# Antibody recognition of ribosomal protein uL24

The target is large ribosomal subunit protein uL24 from Methanocorpusculum labreanum.

Target sequence: MARISSTQPRKQRKFRYNAPIHTRGAFLHSPLASDLREKYGKRSFRVVTGDTVKVLRGEFKGIEGVVDGVDVKNTKVLVHGVYVKKANGEDVPRPLDPSKIMITKLNTKDAVRVARLEVKA

Starting antibody Fv, with VH and VL each numbered sequentially: VH: QVQLVQSGAEVKKPGSSVKVSCKASGGTFSYYTISWVRQAPGQGLEYLGEVSMFSGYTNYNKKFKGRVTITADKSTSTAYMELSSLRSEDTAVYYCARLKRYTPPYYEYEDYWGQGTMVTVSS VL: DVVMTQSPLSLPVTLGQPASISCRSSQSLLDRFGDNYLNWFQQRPGQSPRRLIYKVSNRASGVPDRFSGSGSGTDFTLKISRVEAEDVGVYYCMQDSPWSKTFGQGTKLEIK

All structures and effects on binding described here are computed by a model, not measured.

## The VH and VL loops on the target's strands

The first mutant combines VH Y31T, VH T33Y and VH Y57I. On the target, whose residues carry no chain label here, VH Y31 hydrogen-bonds to D68 and the backbone of V79 and H80, and lies against Y83 and P93. VH T33, also in CDR-H1, touches H80, while VH Y57 in CDR-H2 covers T49, G50, V66 and K109. After these mutations, the binder is predicted to hold on to the target more tightly than the starting design does, and it becomes the running best.

VH T31 keeps P93 and a backbone bond to H80, VH Y33 rests on H80, and VH I57 touches just T49 and V66. An aromatic ring may suit the histidine, and a branched hydrocarbon the valine, but their contributions cannot be separated.

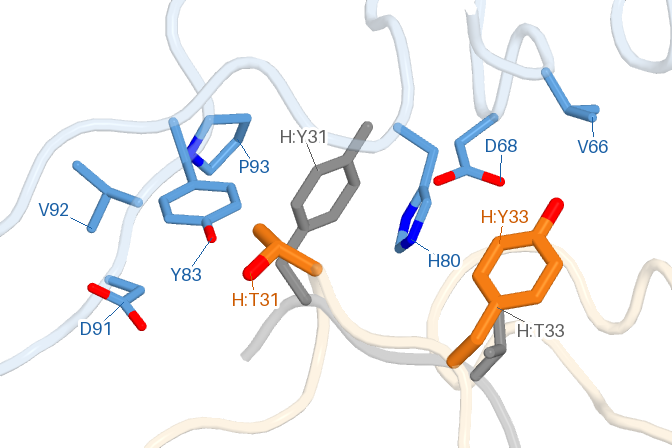
VH Y31T and VH T33Y near D68, H80 and P93, with old side chains gray, new ones orange and target residues blue. Only one of the repeated predictions is pictured each time, with dashes for its possible hydrogen bonds; the text follows the consensus of the predictions, so the two can differ.

Next come VH I57H, VH R98D and VL W99L. VH I57 sits on T49 and V66, VH R98 in CDR-H3 forms a salt bridge with D91, and VL W99 in CDR-L3 hydrogen-bonds to T52 and leans on K105. With these mutations, the modelled association seems to deteriorate sharply. The antibody cannot be placed reliably, so its new contacts are unknown, though an aspartate facing D91 could be repelled.

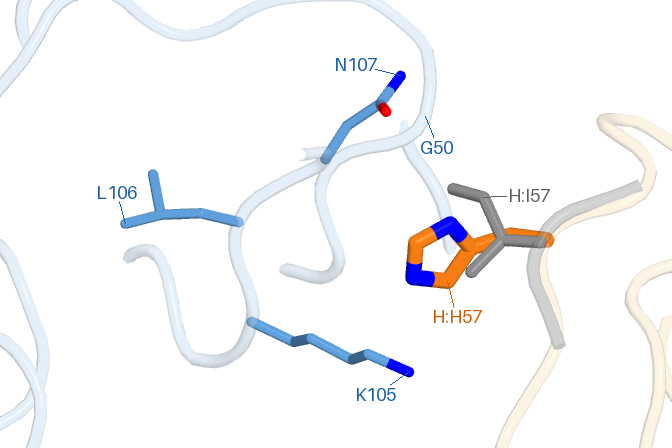
VH I57H near G50, K105 and N107, with the old binder laid onto the new pose.

VH S52Y, VL R32D and VL F33T replace a CDR-H2 serine bonded to D68 and two CDR-L1 residues, which respectively graze M102 and rest on K54. The predicted outcome is a large loss of binding. Again no trustworthy pose emerges, and crowding of D68 by the tyrosine is only one possible cause.

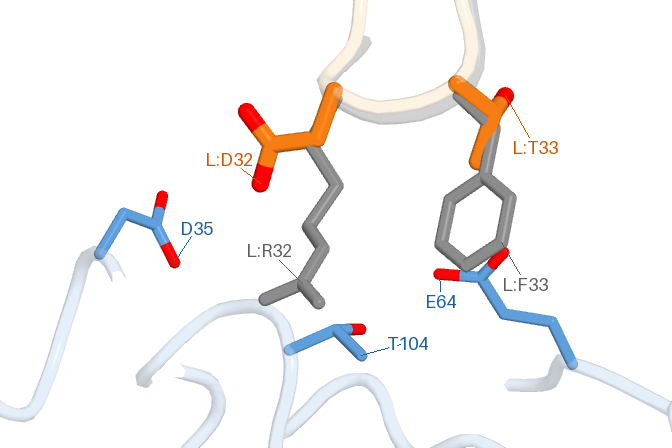
VL R32D and VL F33T near target D35, E64 and T104, with the old binder laid onto the new pose.

VL F33Y alone adds a hydroxyl to the ring that lies on K54. Against the target, this form is predicted to perform worse than the running best. The tyrosine keeps K54 and reaches L56, but the hydrogen bonds from VH S55 to D68 and from VH R101 to the E64 backbone disappear. The cost may therefore arise away from the mutation.

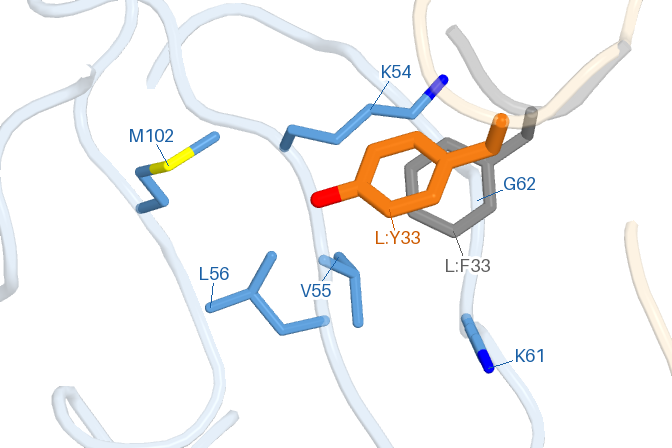
VL F33Y beside K54, L56 and G62.

## CDR-H1 and CDR-L1

VH T31Y restores tyrosine where threonine touches P93 and bonds through its backbone to H80. After this mutation, the binder is expected to hold on about as tightly as the running best does, and the change is not kept. The ring recovers D68, V79 and Y83, but the pose shifts, parting VH S52 from D68 and VH K100 from Y83 and D91. Gains and losses plausibly cancel.

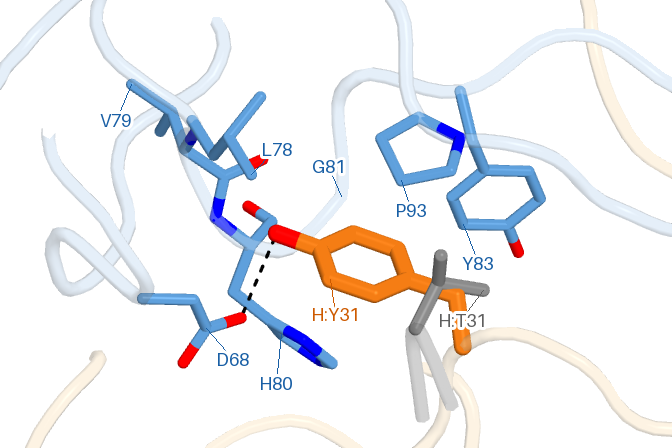
VH T31Y among D68, V79, H80, Y83 and P93.

VH T28G removes a CDR-H1 side chain that rests on E90. With this mutation, the computed association seems to hold, and the running best stays. Glycine only brushes E90 and D91, and the salt bridge from VH R98 to D91 is lost, suggesting that neither this bridge nor the threonine is essential by itself.

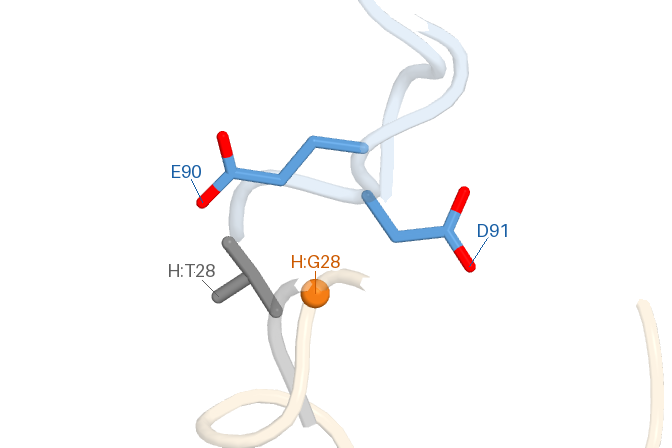
VH T28G beside E90 and D91.

VL R32P puts proline in place of the arginine that grazes M102. The predicted outcome is a slight loss of binding. In a shifted pose, proline meets K54 and G62, while VL F33 leaves K54 and VH R101 loses its bond to E64. The new packing appears to fall just short of repaying what it displaces.

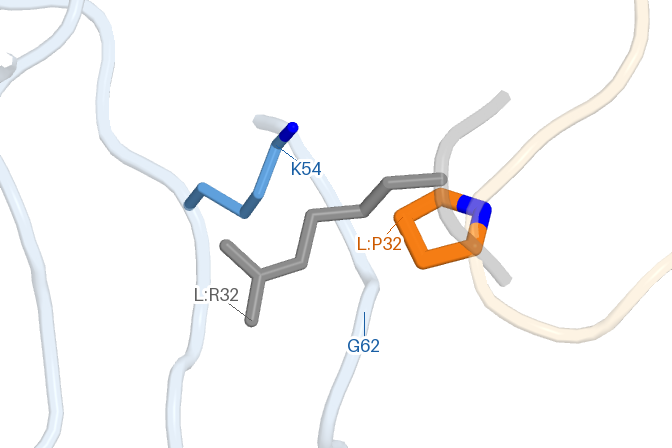
VL R32P near K54 and G62, with the old binder laid onto the new pose.

## Around target H80, V66 and K85

VH Y33T, VH Y107G and VH E110N remove the ring on H80 and two CDR-H3 partners of K85, a tyrosine lying against it and a glutamate pairing with its charge. This form is predicted to perform worse than the running best. VH T33 hydrogen-bonds to H80, but neither new CDR-H3 residue finds a lasting contact. The pose moves, and VH R98 and VH K100 both lose D91. Reduced charge pairing and reduced aromatic packing could each contribute.

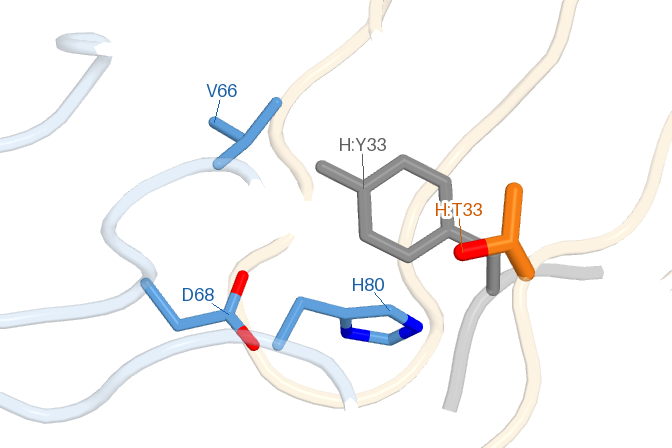
VH Y33T near V66, D68 and H80.

VH I57K alone places a charge where isoleucine covers T49 and V66. After this mutation, the binder is predicted to hold on far more loosely than the running best does. No reliable pose is available to explain this, but a flexible, charged lysine is probably a poor match for the methyl groups of threonine and valine.

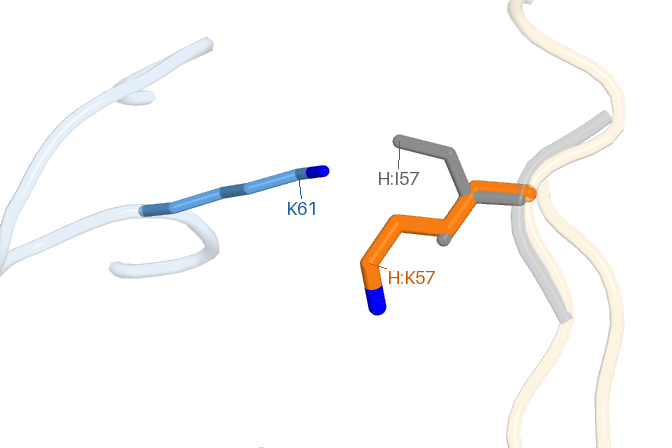
VH I57K near K61, with the old binder laid onto the new pose.

The next mutant joins VH Y33T, VH R101F and VL W99Q. The old residues engage H80, the E64 backbone, and T52 with K105, respectively. With these mutations, the modelled association seems to deteriorate. Threonine bonds to H80, phenylalanine trades the E64 bond for contact with I63, and glutamine keeps only K105. The pose also shifts and the salt bridges to D91 break, so the loss may have several sources.

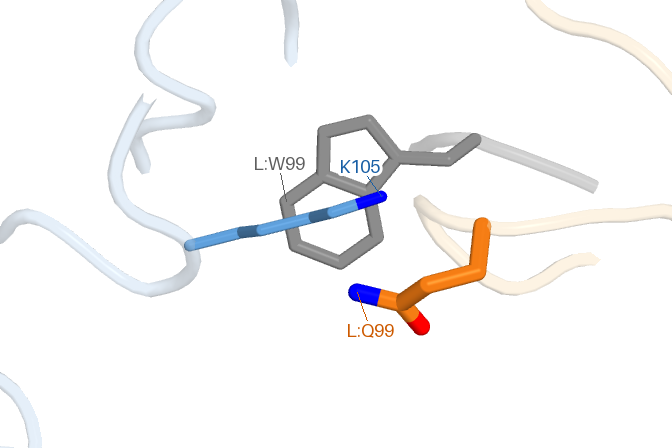
VL W99Q near K105, with the old binder laid onto the new pose.

VH T31Y returns alongside VH F54Y and VH Y106G. VH T31 contacts H80 and P93, VH F54 in CDR-H2 lies on D68 and L78, and VH Y106 in CDR-H3 has no steady partner. The predicted outcome is a slight gain in binding, and this mutant becomes the running best.

VH Y31 now lies along Y83, V92 and P93, with its backbone bonded to Y83. VH Y54 keeps the phenylalanine's contacts, and VH G106 stays free. Since VH T31Y alone changes little, the gain presumably depends on one or both of its companions.

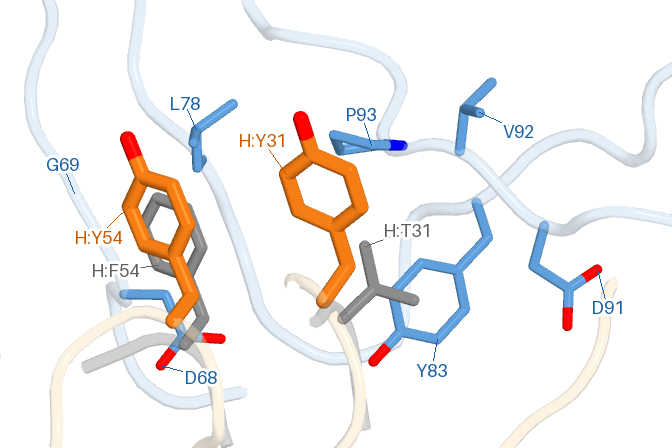
VH T31Y and VH F54Y near D68, L78, Y83, V92 and P93.

## CDR-H3, CDR-L3 and their neighbours

VH R101K exchanges the arginine bonded to the E64 backbone for another positive residue. Against the target, this form is predicted to perform worse than the running best. Lysine keeps the bond, while D91 loses VH R98 and gains VH Y32. Arginine's broad guanidinium group may matter, but the contacts do not clearly explain the result.

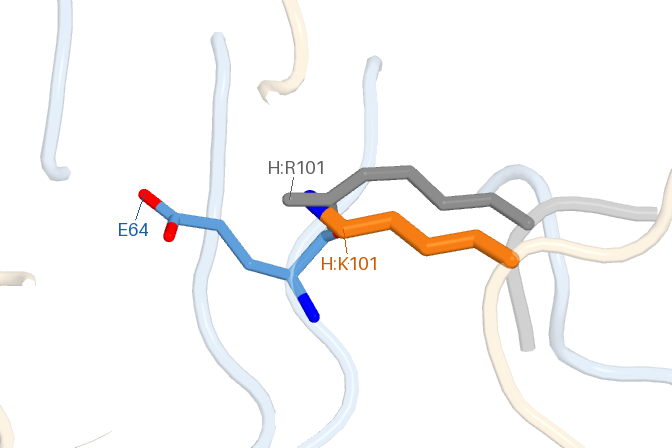
VH R101K beside E64.

VH I57Y, VH E110N and VL W99L alter the contact with T49 and V66, the salt bridge to K85, and the ring over T52 and K105. After these mutations, the binder is expected to hold on far more loosely than the running best does. Tyrosine touches G50, V66 and K109 but leaves T49, asparagine has no stable partner, and leucine reaches only K105. The salt bridges to D91 and the bond from VH Y33 to D68 also vanish, so the large effect may reflect several sites weakening together.

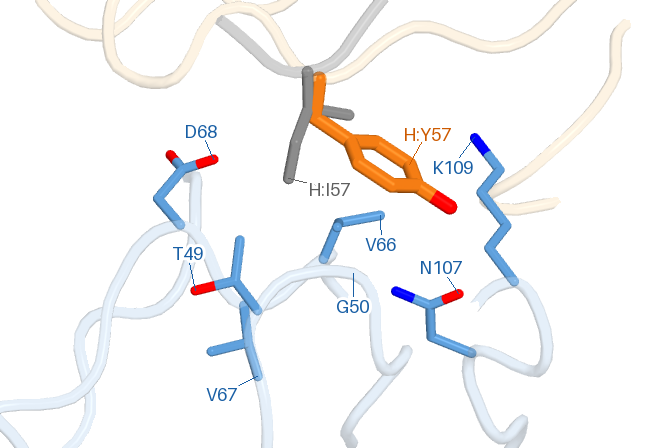
VH I57Y near T49, G50, V66 and K109.

VH Y54G, VH E110D and VL P98V replace the ring on D68 and L78, the glutamate paired with K85, and a CDR-L3 proline on T52 and E64. With these mutations, the computed association seems to hold, and they are not carried forward. Glycine loses the ring's contacts, valine adds G65, and aspartate keeps the K85 bridge despite lying near the like-charged D91. Either the ring is dispensable or the other mutations make up for it.

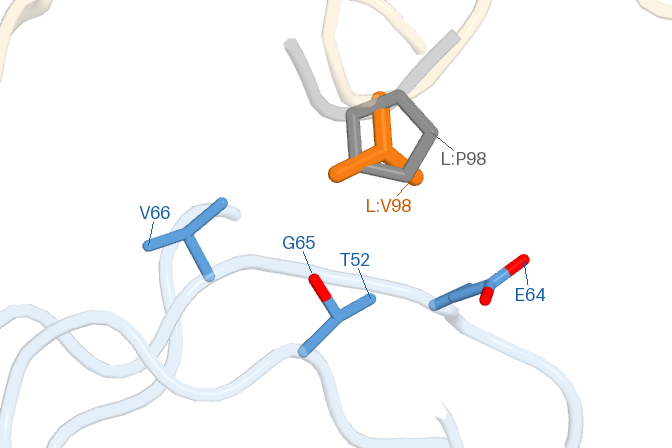
VL P98V beside T52, E64 and G65.

VH Y33T is next combined with VL R32E and VL W99L. In the running best, VH Y33 rests on H80 and bonds to D68, VL R32 pairs with target D35 and bonds to the T104 backbone, and VL W99 covers T52 and K105. The predicted outcome is a loss of binding. Threonine keeps H80 but not D68, glutamate brings a negative charge close to target D35, and leucine leaves T52. Shorter reach and charge repulsion are both plausible causes.

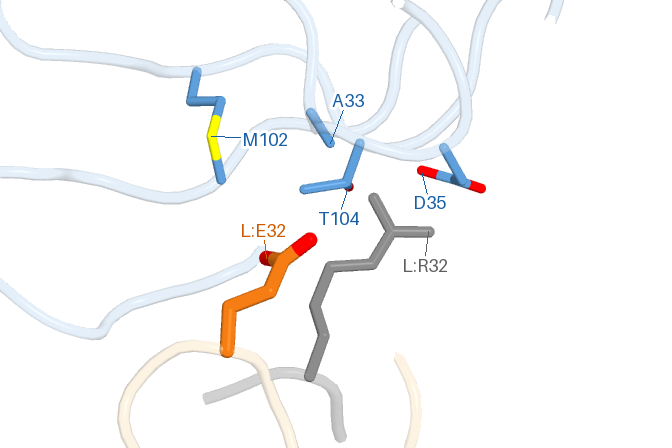
VL R32E near target D35, M102 and T104.

VH Y107V alone shrinks a CDR-H3 tyrosine that now only skims E59, V84 and K85. This form is predicted to perform slightly better than the running best, and takes its place. Valine settles against K85, although a few contacts elsewhere lapse. A compact nonpolar group may fit the lysine's hydrocarbon stem better than a loosely held ring, while offering a surface that glycine lacks.

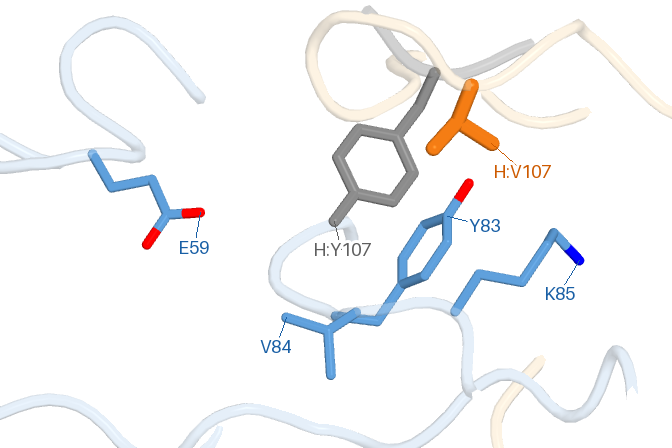
VH Y107V near E59, V84 and K85.

VH Y54F, VH P104S and VL W99L change the tyrosine on D68 and L78, a CDR-H3 proline on Y83, and the tryptophan on T52. After these mutations, the binder is predicted to hold on more loosely than the running best does. Phenylalanine keeps the same partners, but serine hardly reaches Y83, and leucine touches K105 instead of T52. VH K100 also leaves Y83, and VL D31 loses its salt bridge to K54. Thinner packing around Y83 and T52 is a likely contributor.

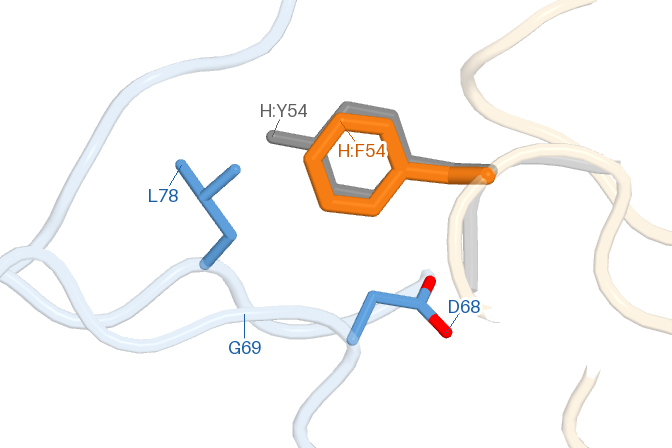
VH Y54F beside D68, G69 and L78.

VH Y33T, VH I57Y and VL W99Q replace the tyrosine at D68 and H80, the isoleucine on T49 and V66, and the tryptophan on T52. With these mutations, the modelled association seems to deteriorate. In a shifted pose, threonine bonds to H80 but loses D68, tyrosine adds G50, and glutamine bonds to T52 and touches K105. The new hydrogen bonds apparently do not make up for the lost aromatic packing, though no single mutation can be blamed.

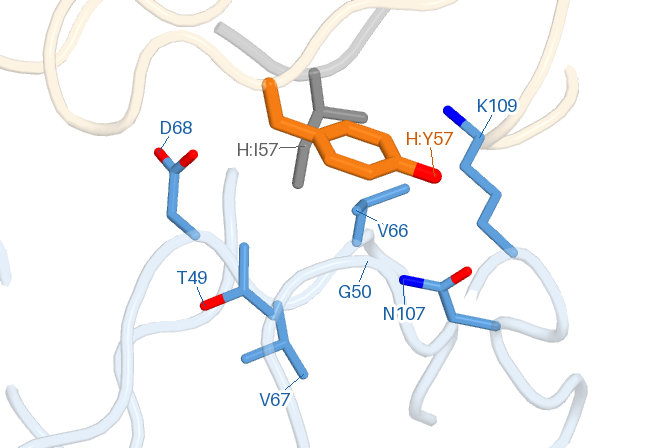
VH I57Y near T49, G50 and V66.

## The whole interface

The best design overall is the mutant produced by VH Y107V. It differs from the start by VH T33Y, VH F54Y, VH Y57I, VH Y106G and VH Y107V, with VH Y31 restored and VL unchanged. Its predicted binding is far better than that of the starting design, and its interface is modelled with moderate confidence.

Final sequence: VH: QVQLVQSGAEVKKPGSSVKVSCKASGGTFSYYYISWVRQAPGQGLEYLGEVSMYSGITNYNKKFKGRVTITADKSTSTAYMELSSLRSEDTAVYYCARLKRYTPPGVEYEDYWGQGTMVTVSS VL: DVVMTQSPLSLPVTLGQPASISCRSSQSLLDRFGDNYLNWFQQRPGQSPRRLIYKVSNRASGVPDRFSGSGSGTDFTLKISRVEAEDVGVYYCMQDSPWSKTFGQGTKLEIK

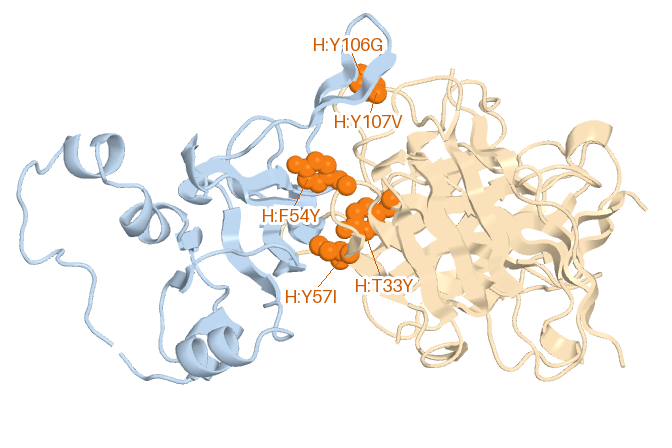
The final complex, with the target pale blue, the binder pale orange and side chains that differ from the start as orange spheres.

The predictions favor compact, branched nonpolar side chains at two sites: VH I57 over T49 and V66 and, by a small margin, VH V107 against K85. They also favor large aromatics, with VH Y33 spanning H80 and D68 and VL W99 on T52. Every mutant that replaces either ring fares worse, although neither is tested alone. Single mutations support arginine over lysine at VH 101, by the E64 backbone, and phenylalanine over tyrosine at VL 33, on K54.

Around these positions, the favored design answers the target's charges. The hydroxyls of VH S52 and VH S55 meet D68, VH R98 and VH K100 pair with D91, and an acid at VH 110, either glutamate or aspartate, pairs with K85. VH 28, VH 31 and VH 54 appear more tolerant.

The predictions argue most directly against lysine at VH 57. On the weaker evidence of combined mutations, they also discourage neutralizing VH 110, placing acids at VH 98 or VL 32, and trading the rings at VH 33 and VL 99 for smaller side chains, even ones that can hydrogen-bond.